# Nanobody mutations at the surface of a CoA-binding protein

A phenylalanine lies one residue from the end of the target chain, its nonpolar ring set between a glutamine and an arginine. It is the most distinctive residue of the site considered here, on a CoA-binding protein from the Terrabacteria group. The binder is a nanobody (VHH) of 116 residues.

Target sequence: MANAIAVIGASSNPRKYGNIALKAWRETPWTVYAVNPREDEIEGTPAYDSVLDIPGEVDFATLYVPPRVGFEVADEVIEKGVGAVYLNPGTESPELRRKLEDAGIEVIEACSIIASRQFR

Starting nanobody: EVQLVESGGGLVQAGGSLRLSCAASGSISSIYNEGWYRQAPGKQRVVVASIFARGLTWYSNSVKGRFTISRDNAKNTVYLQMNSLKPEDTAVYYCWLYTSRMVSYWGQGTQVTVSS

Folding the sequences together gives this model.
Amino acid sequence: MANAIAVIGASSNPRKYGNIALKAWRETPWTVYAVNPREDEIEGTPAYDSVLDIPGEVDFATLYVPPRVGFEVADEVIEKGVGAVYLNPGTESPELRRKLEDAGIEVIEACSIIASRQFR
Amino acid sequence: EVQLVESGGGLVQAGGSLRLSCAASGSISSIYNEGWYRQAPGKQRVVVASIFARGLTWYSNSVKGRFTISRDNAKNTVYLQMNSLKPEDTAVYYCWLYTSRMVSYWGQGTQVTVSS
Repeated sequence: MANAIAVIGASSNPRKYGNIALKAWRETPWTVYAVNPREDEIEGTPAYDSVLDIPGEVDFATLYVPPRVGFEVADEVIEKGVGAVYLNPGTESPELRRKLEDAGIEVIEACSIIASRQFR
Repeated sequence: EVQLVESGGGLVQAGGSLRLSCAASGSISSIYNEGWYRQAPGKQRVVVASIFARGLTWYSNSVKGRFTISRDNAKNTVYLQMNSLKPEDTAVYYCWLYTSRMVSYWGQGTQVTVSS
């Protein structure tokens, strides 16, 4: 069983936090999945359309999506059975936090790029 | 300021068990997660296990199935139960704590030595 994190809102644009986060988590022993329905490949790895398309279990997700998208993504994250979610600055709201927590998901309102350093 | 004090290290034969404790004291902000790192001689300090505020746990692949992290909130103490110990587990074990103020605190370390 691998520890796995999904970077939801991963990006091939190196100026976006979704790109920086994907690279930062790849410096850890974690299995890192890229999720972005508008891209087929990011930084040399497949990009999944949804967290639901990832084979196997996903323990963590980190969200880098606009707030509107965050609510749709939350439904997929809940269905996948993700155990914890990093809500990065700009993605968090009381409503989104409550939706995830009501489903039994641990919510960590912190920058996941900084948090990845714990595991290197 | 937070202080972390490790205990429970020592010398044990391969196949044996140890339980490490990490007592936290001082002015503690809300904890995001806490856990254990280890540093073997000549190697980098690496994460071993972590426990998150609501109880989700994380283990490195080298210790999965052998080590168990747990927390006693009443005592502000985190434990690492280490079973089926191997010589490769020999290291200084550091407890570690990360708070909502994004500050990390480290213990001074406790030596674990596993003999064959």

All structures and outcomes come from computed models of the complex, and none is measured. Each variant is made from the running best and compared with it. Residues are numbered sequentially along each chain, without an antibody numbering scheme.

## The binder's complementarity-determining regions (CDRs)

R54K+L56I+W58H, all in CDR2, ranks worse than the starting design. These mutations keep a positive charge at 54, move a side-chain branch closer to the backbone at 56, and put a smaller, more polar ring at 58. Neither the starting nanobody nor the variant can be placed reliably on the target, so contacts cannot explain the difference.

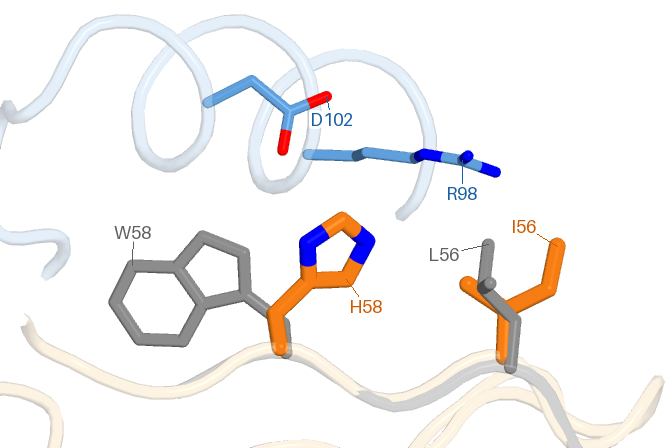
Binder mutations W58H and L56I near target R98 and D102, with the old binder laid onto the new pose, old side chains in gray, new ones in orange and target residues in blue. The close-ups each come from a single predicted structure, whose polar contacts are dashed; the description keeps to bonds found in a majority of the models.

N33D, in CDR1, is disfavored by the calculation. Aspartate has nearly the shape of asparagine, but it carries a negative charge and lacks the amide's hydrogen-bond donor. The binding orientation is uncertain both before and after, and the penalty cannot be traced to any target residue.

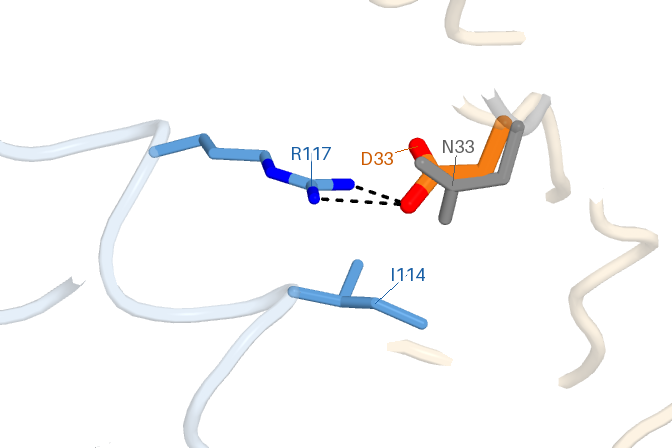
Binder mutation N33D with target I114 and R117, the old binder superimposed on the new pose.

With Y59L in CDR2, the design ranks worse. An aromatic ring and its hydroxyl give way to a smaller aliphatic side chain. The models again offer no dependable arrangement of the two chains, which leaves the cause open.

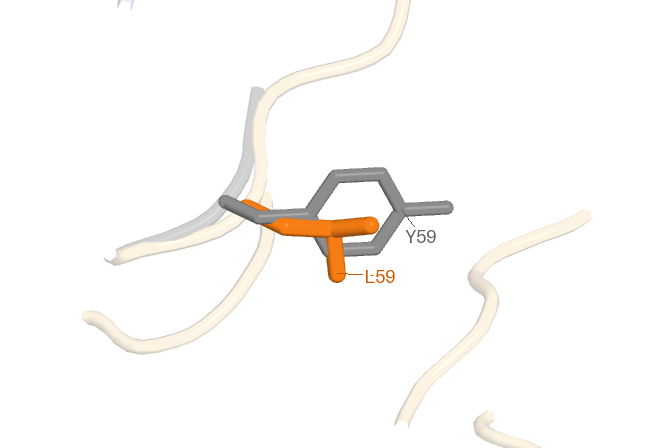
Binder mutation Y59L, with the old binder superimposed on the new pose and no target residue near enough to draw.

Y32F+F52P+Y98G changes all three CDRs and ranks worse. It removes a hydroxyl at 32 and whole rings at 52 and 98, where proline restricts the backbone and glycine loosens it. No trustworthy complex emerges, and the effects of the mutations cannot be separated. The starting design remains the running best.

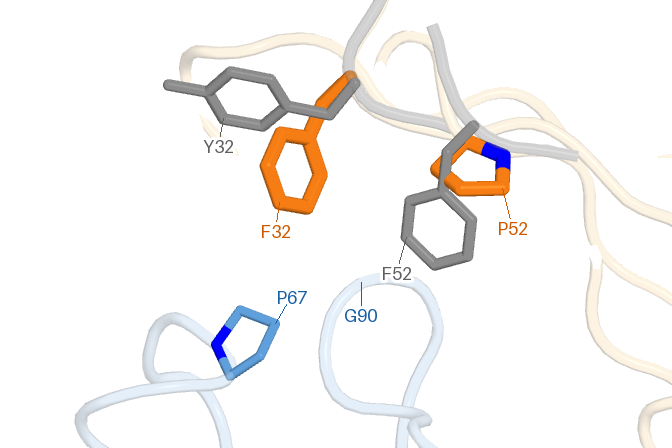
Binder mutations Y32F and F52P with target P67 and G90, the old binder superimposed on the new pose.

## Position 98 in CDR3

Y98F ranks better and becomes the running best. With only the tyrosine hydroxyl removed, a nanobody that had no reliable placement now takes up a defined one. Binder F98 itself only grazes Q118, in the target's C-terminal helix, so direct contact explains little of the gain. One possibility is that this position suits a wholly nonpolar ring, and that a hydroxyl is hard to accommodate as the chains meet.

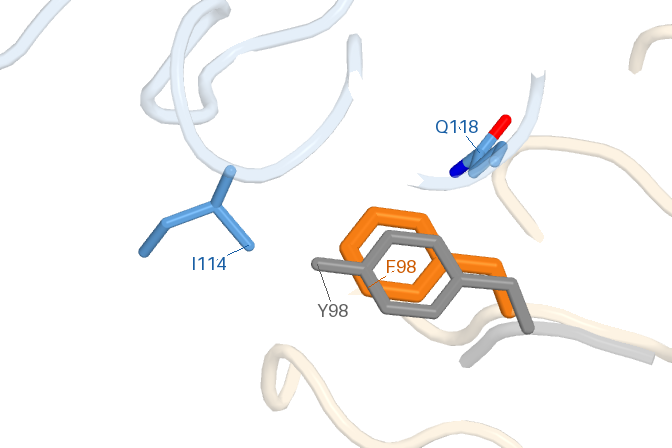
Binder mutation Y98F with target I114 and Q118.

F98R ranks far worse. The light contact with target Q118 disappears along with the defined orientation of the whole nanobody. Arginine is flexible, charged and costly to shield from water, so the result fits the same inferred preference for a nonpolar side chain. The binder keeps F98.

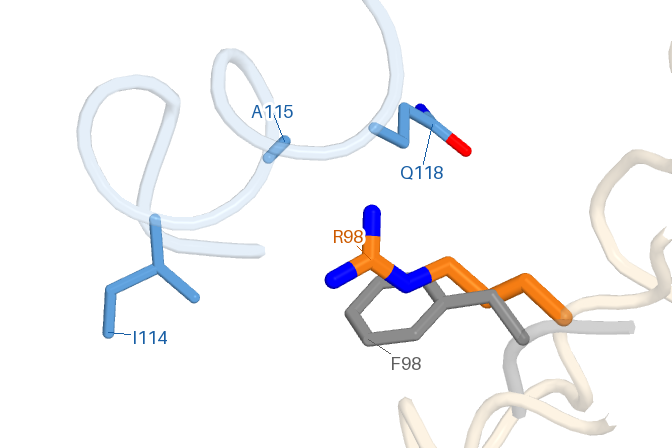
Binder mutation F98R with target I114, A115 and Q118.

## The target's strands and adjoining loops

The calculation strongly disfavors Y32D+F52V+L56I. In the running best, binder Y32 rests against target I108 and A110 and forms a hydrogen bond to the backbone of target E109. Binder F52 covers target F60, E106 and I108, while binder L56 meets target F60 and G83. The variant has no credible placement. Losing both rings from this largely hydrophobic patch, and bringing a charge up to it, is a plausible cause, although the variant isolates none of its mutations.

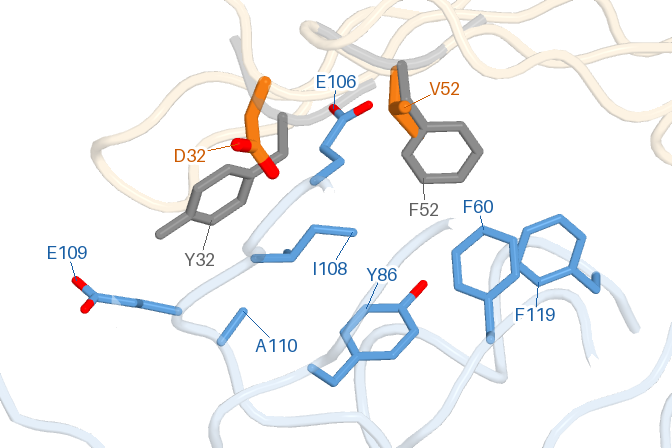
Binder mutations F52V and Y32D, laid onto the earlier design's pose, with target F60, Y86, E106, I108, E109, A110 and F119.

R54N, in CDR2, ranks worse. Binder R54 lies along target E106 and also forms a hydrogen bond to it through its own backbone, whereas the asparagine variant cannot be positioned with confidence. Asparagine could in principle make the same backbone bond. The loss may therefore reflect the reach of the arginine side chain, or its positive charge beside an acidic residue.

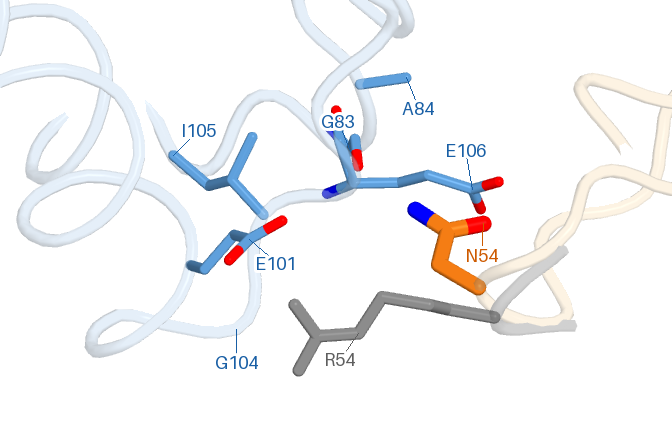
Binder mutation R54N, laid onto the earlier design's pose, with target residues including E101, G104, I105 and E106.

In CDR3, M102F is disfavored. Binder M102 fits against target A110, C111 and I114, where a loop leads into the C-terminal helix, and with phenylalanine the complex becomes uncertain. Both side chains are hydrophobic, which suggests that shape matters here: methionine can bend to follow a surface that a rigid ring may fit poorly.

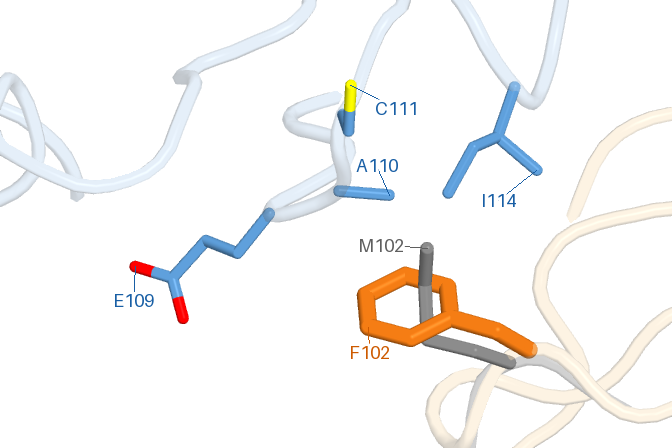
Binder mutation M102F, laid onto the earlier design's pose, with target E109, A110, C111 and I114.

## The aromatic center and its rim

S30R+A53S+W58F ranks far better, and all three mutations join Y98F in the running best. Binder S30 has no persistent partner, but R30 reaches target E101 and forms a salt bridge. Binder A53 bonds to target E106 through its backbone, while S53, which adds a hydroxyl suited to a carboxylate, also forms a hydrogen bond with that residue. At binder position 58, phenylalanine gives up the tryptophan's hydrogen bond to target N3, stays in contact with target N3, W30 and F119, and also meets target P29.

The nanobody shifts on the surface as well. Its framework residue V47 now lies against target R120, with a hydrogen bond between their backbones, and binder F52 reaches target F119. In exchange, binder Y32 leaves target A110, binder F52 leaves target E106, and binder M102 leaves target I114. Closer engagement of the target's C terminus may contribute to the gain, but this variant cannot assign it to any one mutation.

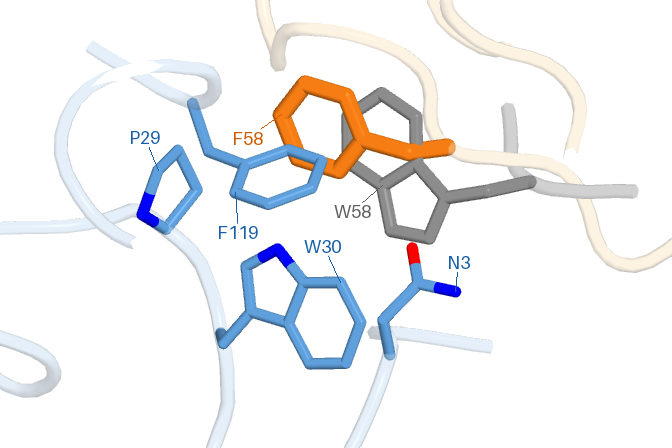
Binder mutation W58F with target N3, P29, W30 and F119.

F52L ranks far worse than this running best. The binder's phenylalanine spans target F60, I108 and F119, linking the strands to the terminal helix, and with leucine the models no longer support a definite orientation. Hydrophobic character alone appears insufficient. A broad, flat ring probably fills the space among these residues better than a short, branched chain.

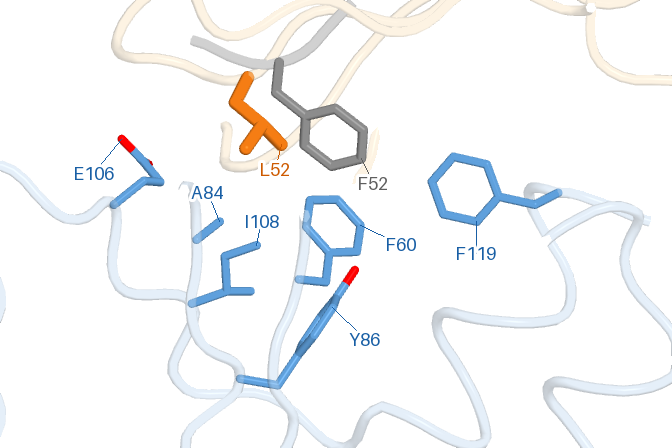
Binder mutation F52L with target F60, A84, Y86, E106, I108 and F119.

F98S is strongly disfavored by the calculation. Serine brushes target Q118 just as phenylalanine does, and the differences appear elsewhere. Binder Y32 trades its hydrogen bond to the backbone of target E109 for a hydrogen bond and packing with target Y86. Binder V47 loses both its backbone bond and its packing with target R120. The nonpolar ring at 98 may thus help to seat the nanobody, even while it makes little contact itself.

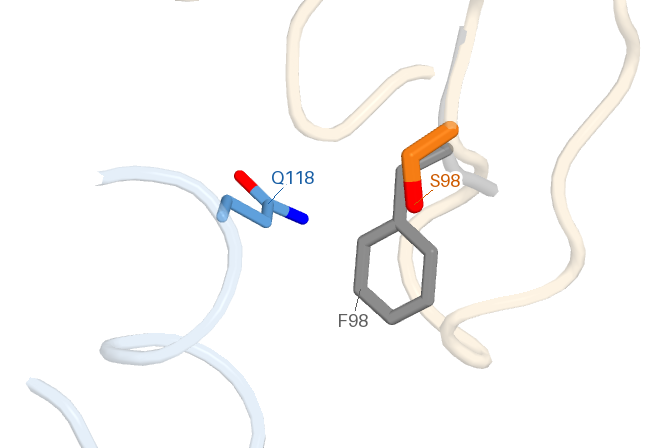
Binder mutation F98S with target Q118.

R30L leaves the ranking about the same. The salt bridge to target E101 is lost, the leucine only skims target R97, and binder L56 picks up a contact with target G83. The salt bridge appears dispensable, perhaps because water competes well for charged groups at the edge of an interface. It is therefore unlikely to be the main source of the gain from S30R+A53S+W58F. The running best retains R30.

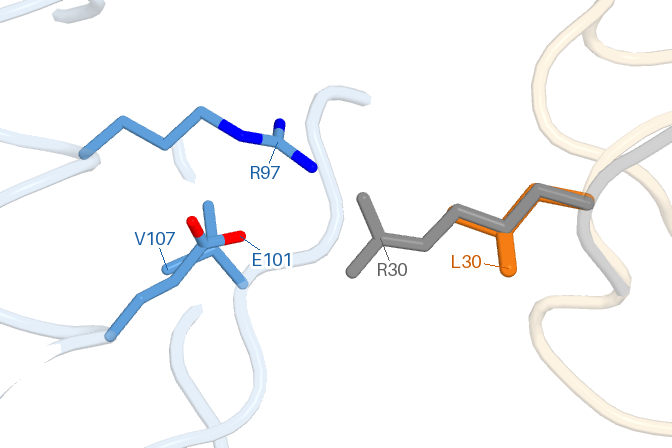
Binder mutation R30L with target R97, E101 and V107.

L56I, now on its own, ranks about level with the running best and is not carried forward. Isoleucine preserves the leucine's contacts with target D59 and F60 and adds target G83, with no evident benefit. Either aliphatic shape seems to serve. This suggests that the other mutations account for the earlier losses in variants containing L56I, although those arise in different sequence backgrounds.

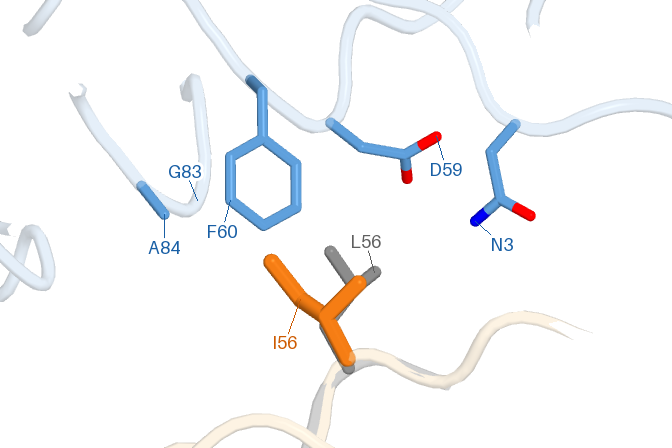
Binder mutation L56I with target N3, D59, F60, G83 and A84.

With F58N, the design ranks far worse. Binder F58 nestles among target N3, P29, W30 and F119, whereas the variant lacks a reliable binding mode. The proline and aromatic rings of the target present a mostly nonpolar surface, which a small polar amide is probably unable to cover.

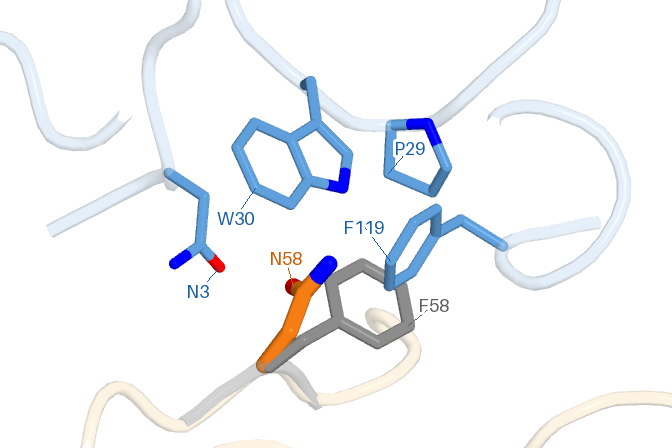
Binder mutation F58N, laid onto the earlier design's pose, with target N3, P29, W30 and F119.

The calculation is essentially indifferent to F58Y. Tyrosine stays against target W30 and F119 but no longer meets target N3 or P29. Binder V47 also loses its backbone bond and packing with target R120, and binder L56 leaves target D59. Taken with F58N, this points to aromatic contact with target W30 and F119 as the main requirement at 58. It also suggests that losing target R120 is not enough to explain the F98S result. The binder keeps F58.

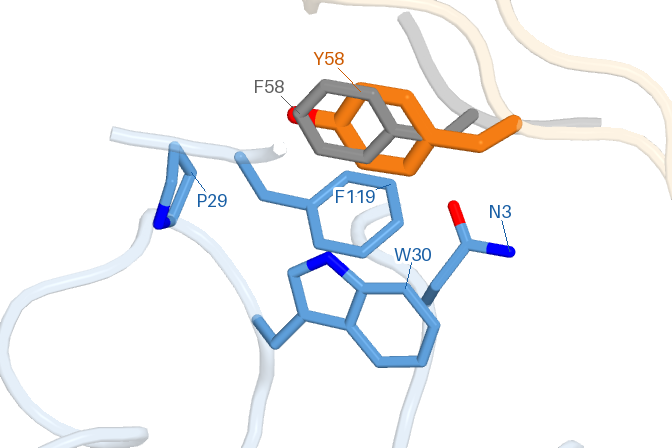
Binder mutation F58Y with target N3, P29, W30 and F119.

## The CDR3 and CDR2 sides of the interface

T99A, in CDR3, is favored by the calculation and enters the running best. Neither threonine nor alanine makes lasting contact with the target, but their neighbors engage it more fully. Binder F98 now sits firmly against target Q118, and binder M102 gains contact with target C111 and I114. The effect appears indirect: replacing a β-branched residue with a smaller one may let CDR3 settle closer to the terminal helix.

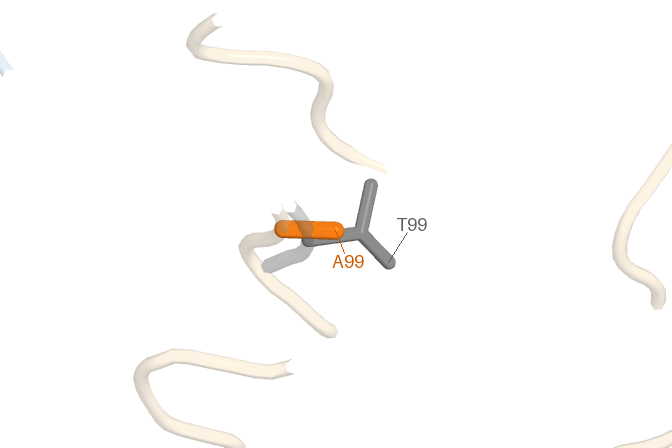
Binder mutation T99A, with no target residue near enough to draw.

F52M+S53L+F98H ranks far worse and is discarded. In the running best, binder F52 contacts target F60, I108 and F119, binder S53 forms a hydrogen bond with target E106, and binder F98 lies against target A110 and Q118. The variant cannot be placed dependably. It removes the ring at 52 and the hydroxyl at 53 and makes the ring at 98 more polar. Earlier single mutations make 52 and 98 plausible contributors, but their shares here are unknown.

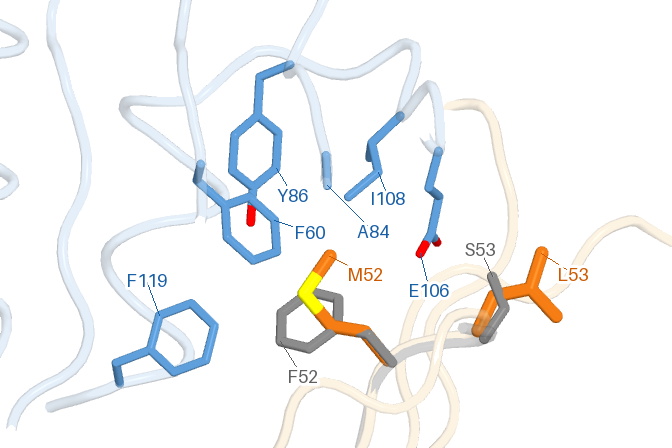
Binder mutations F52M and S53L, laid onto the earlier design's pose, with target F60, A84, Y86, E106, I108 and F119.

## The interface as a whole

The best design overall is S30R+A53S+W58F+Y98F+T99A. It ranks far better than the starting nanobody, and its interface is predicted with confidence, although real binding remains untested.

Final nanobody: EVQLVESGGGLVQAGGSLRLSCAASGSISRIYNEGWYRQAPGKQRVVVASIFSRGLTFYSNSVKGRFTISRDNAKNTVYLQMNSLKPEDTAVYYCWLFASRMVSYWGQGTQVTVSS

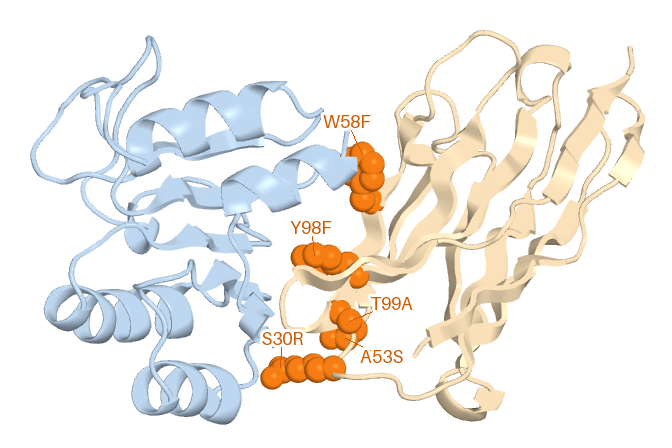
The whole final complex, with the target in pale blue, the binder in pale orange and the side chains that differ from the start as orange spheres.

The predictions favor a binder that brings aromatic rings to target F119 and its neighbors. Phenylalanine at binder position 52 joins that residue to target F60 and I108, while phenylalanine or tyrosine at 58 joins it to target W30. Beside them, leucine or isoleucine at binder position 56 covers target D59 and F60.

Along the target's terminal helix, the favored binder residues are phenylalanine at 98, a small alanine at 99 and a flexible methionine at 102. In the final model, target Q118 also forms hydrogen bonds with binder N33 and, through its backbone, with binder Y37, and it contacts binder V47 and W96. No variant tests these supporting residues in that arrangement.

Around target E106, the predictions favor keeping binder R54, with S53 as a hydrogen-bond partner. Nearby, binder Y32 rests on target I108 and bonds to the backbone of target E109. Neither S53 nor Y32 is tested alone, and the salt bridge from binder R30 to target E101 appears optional.

The changes to avoid in the binder, according to the predictions, are an aliphatic replacement for the ring at 52, a small polar residue at 58, a polar or charged side chain at 98, a short neutral amide at 54 and a rigid ring at 102.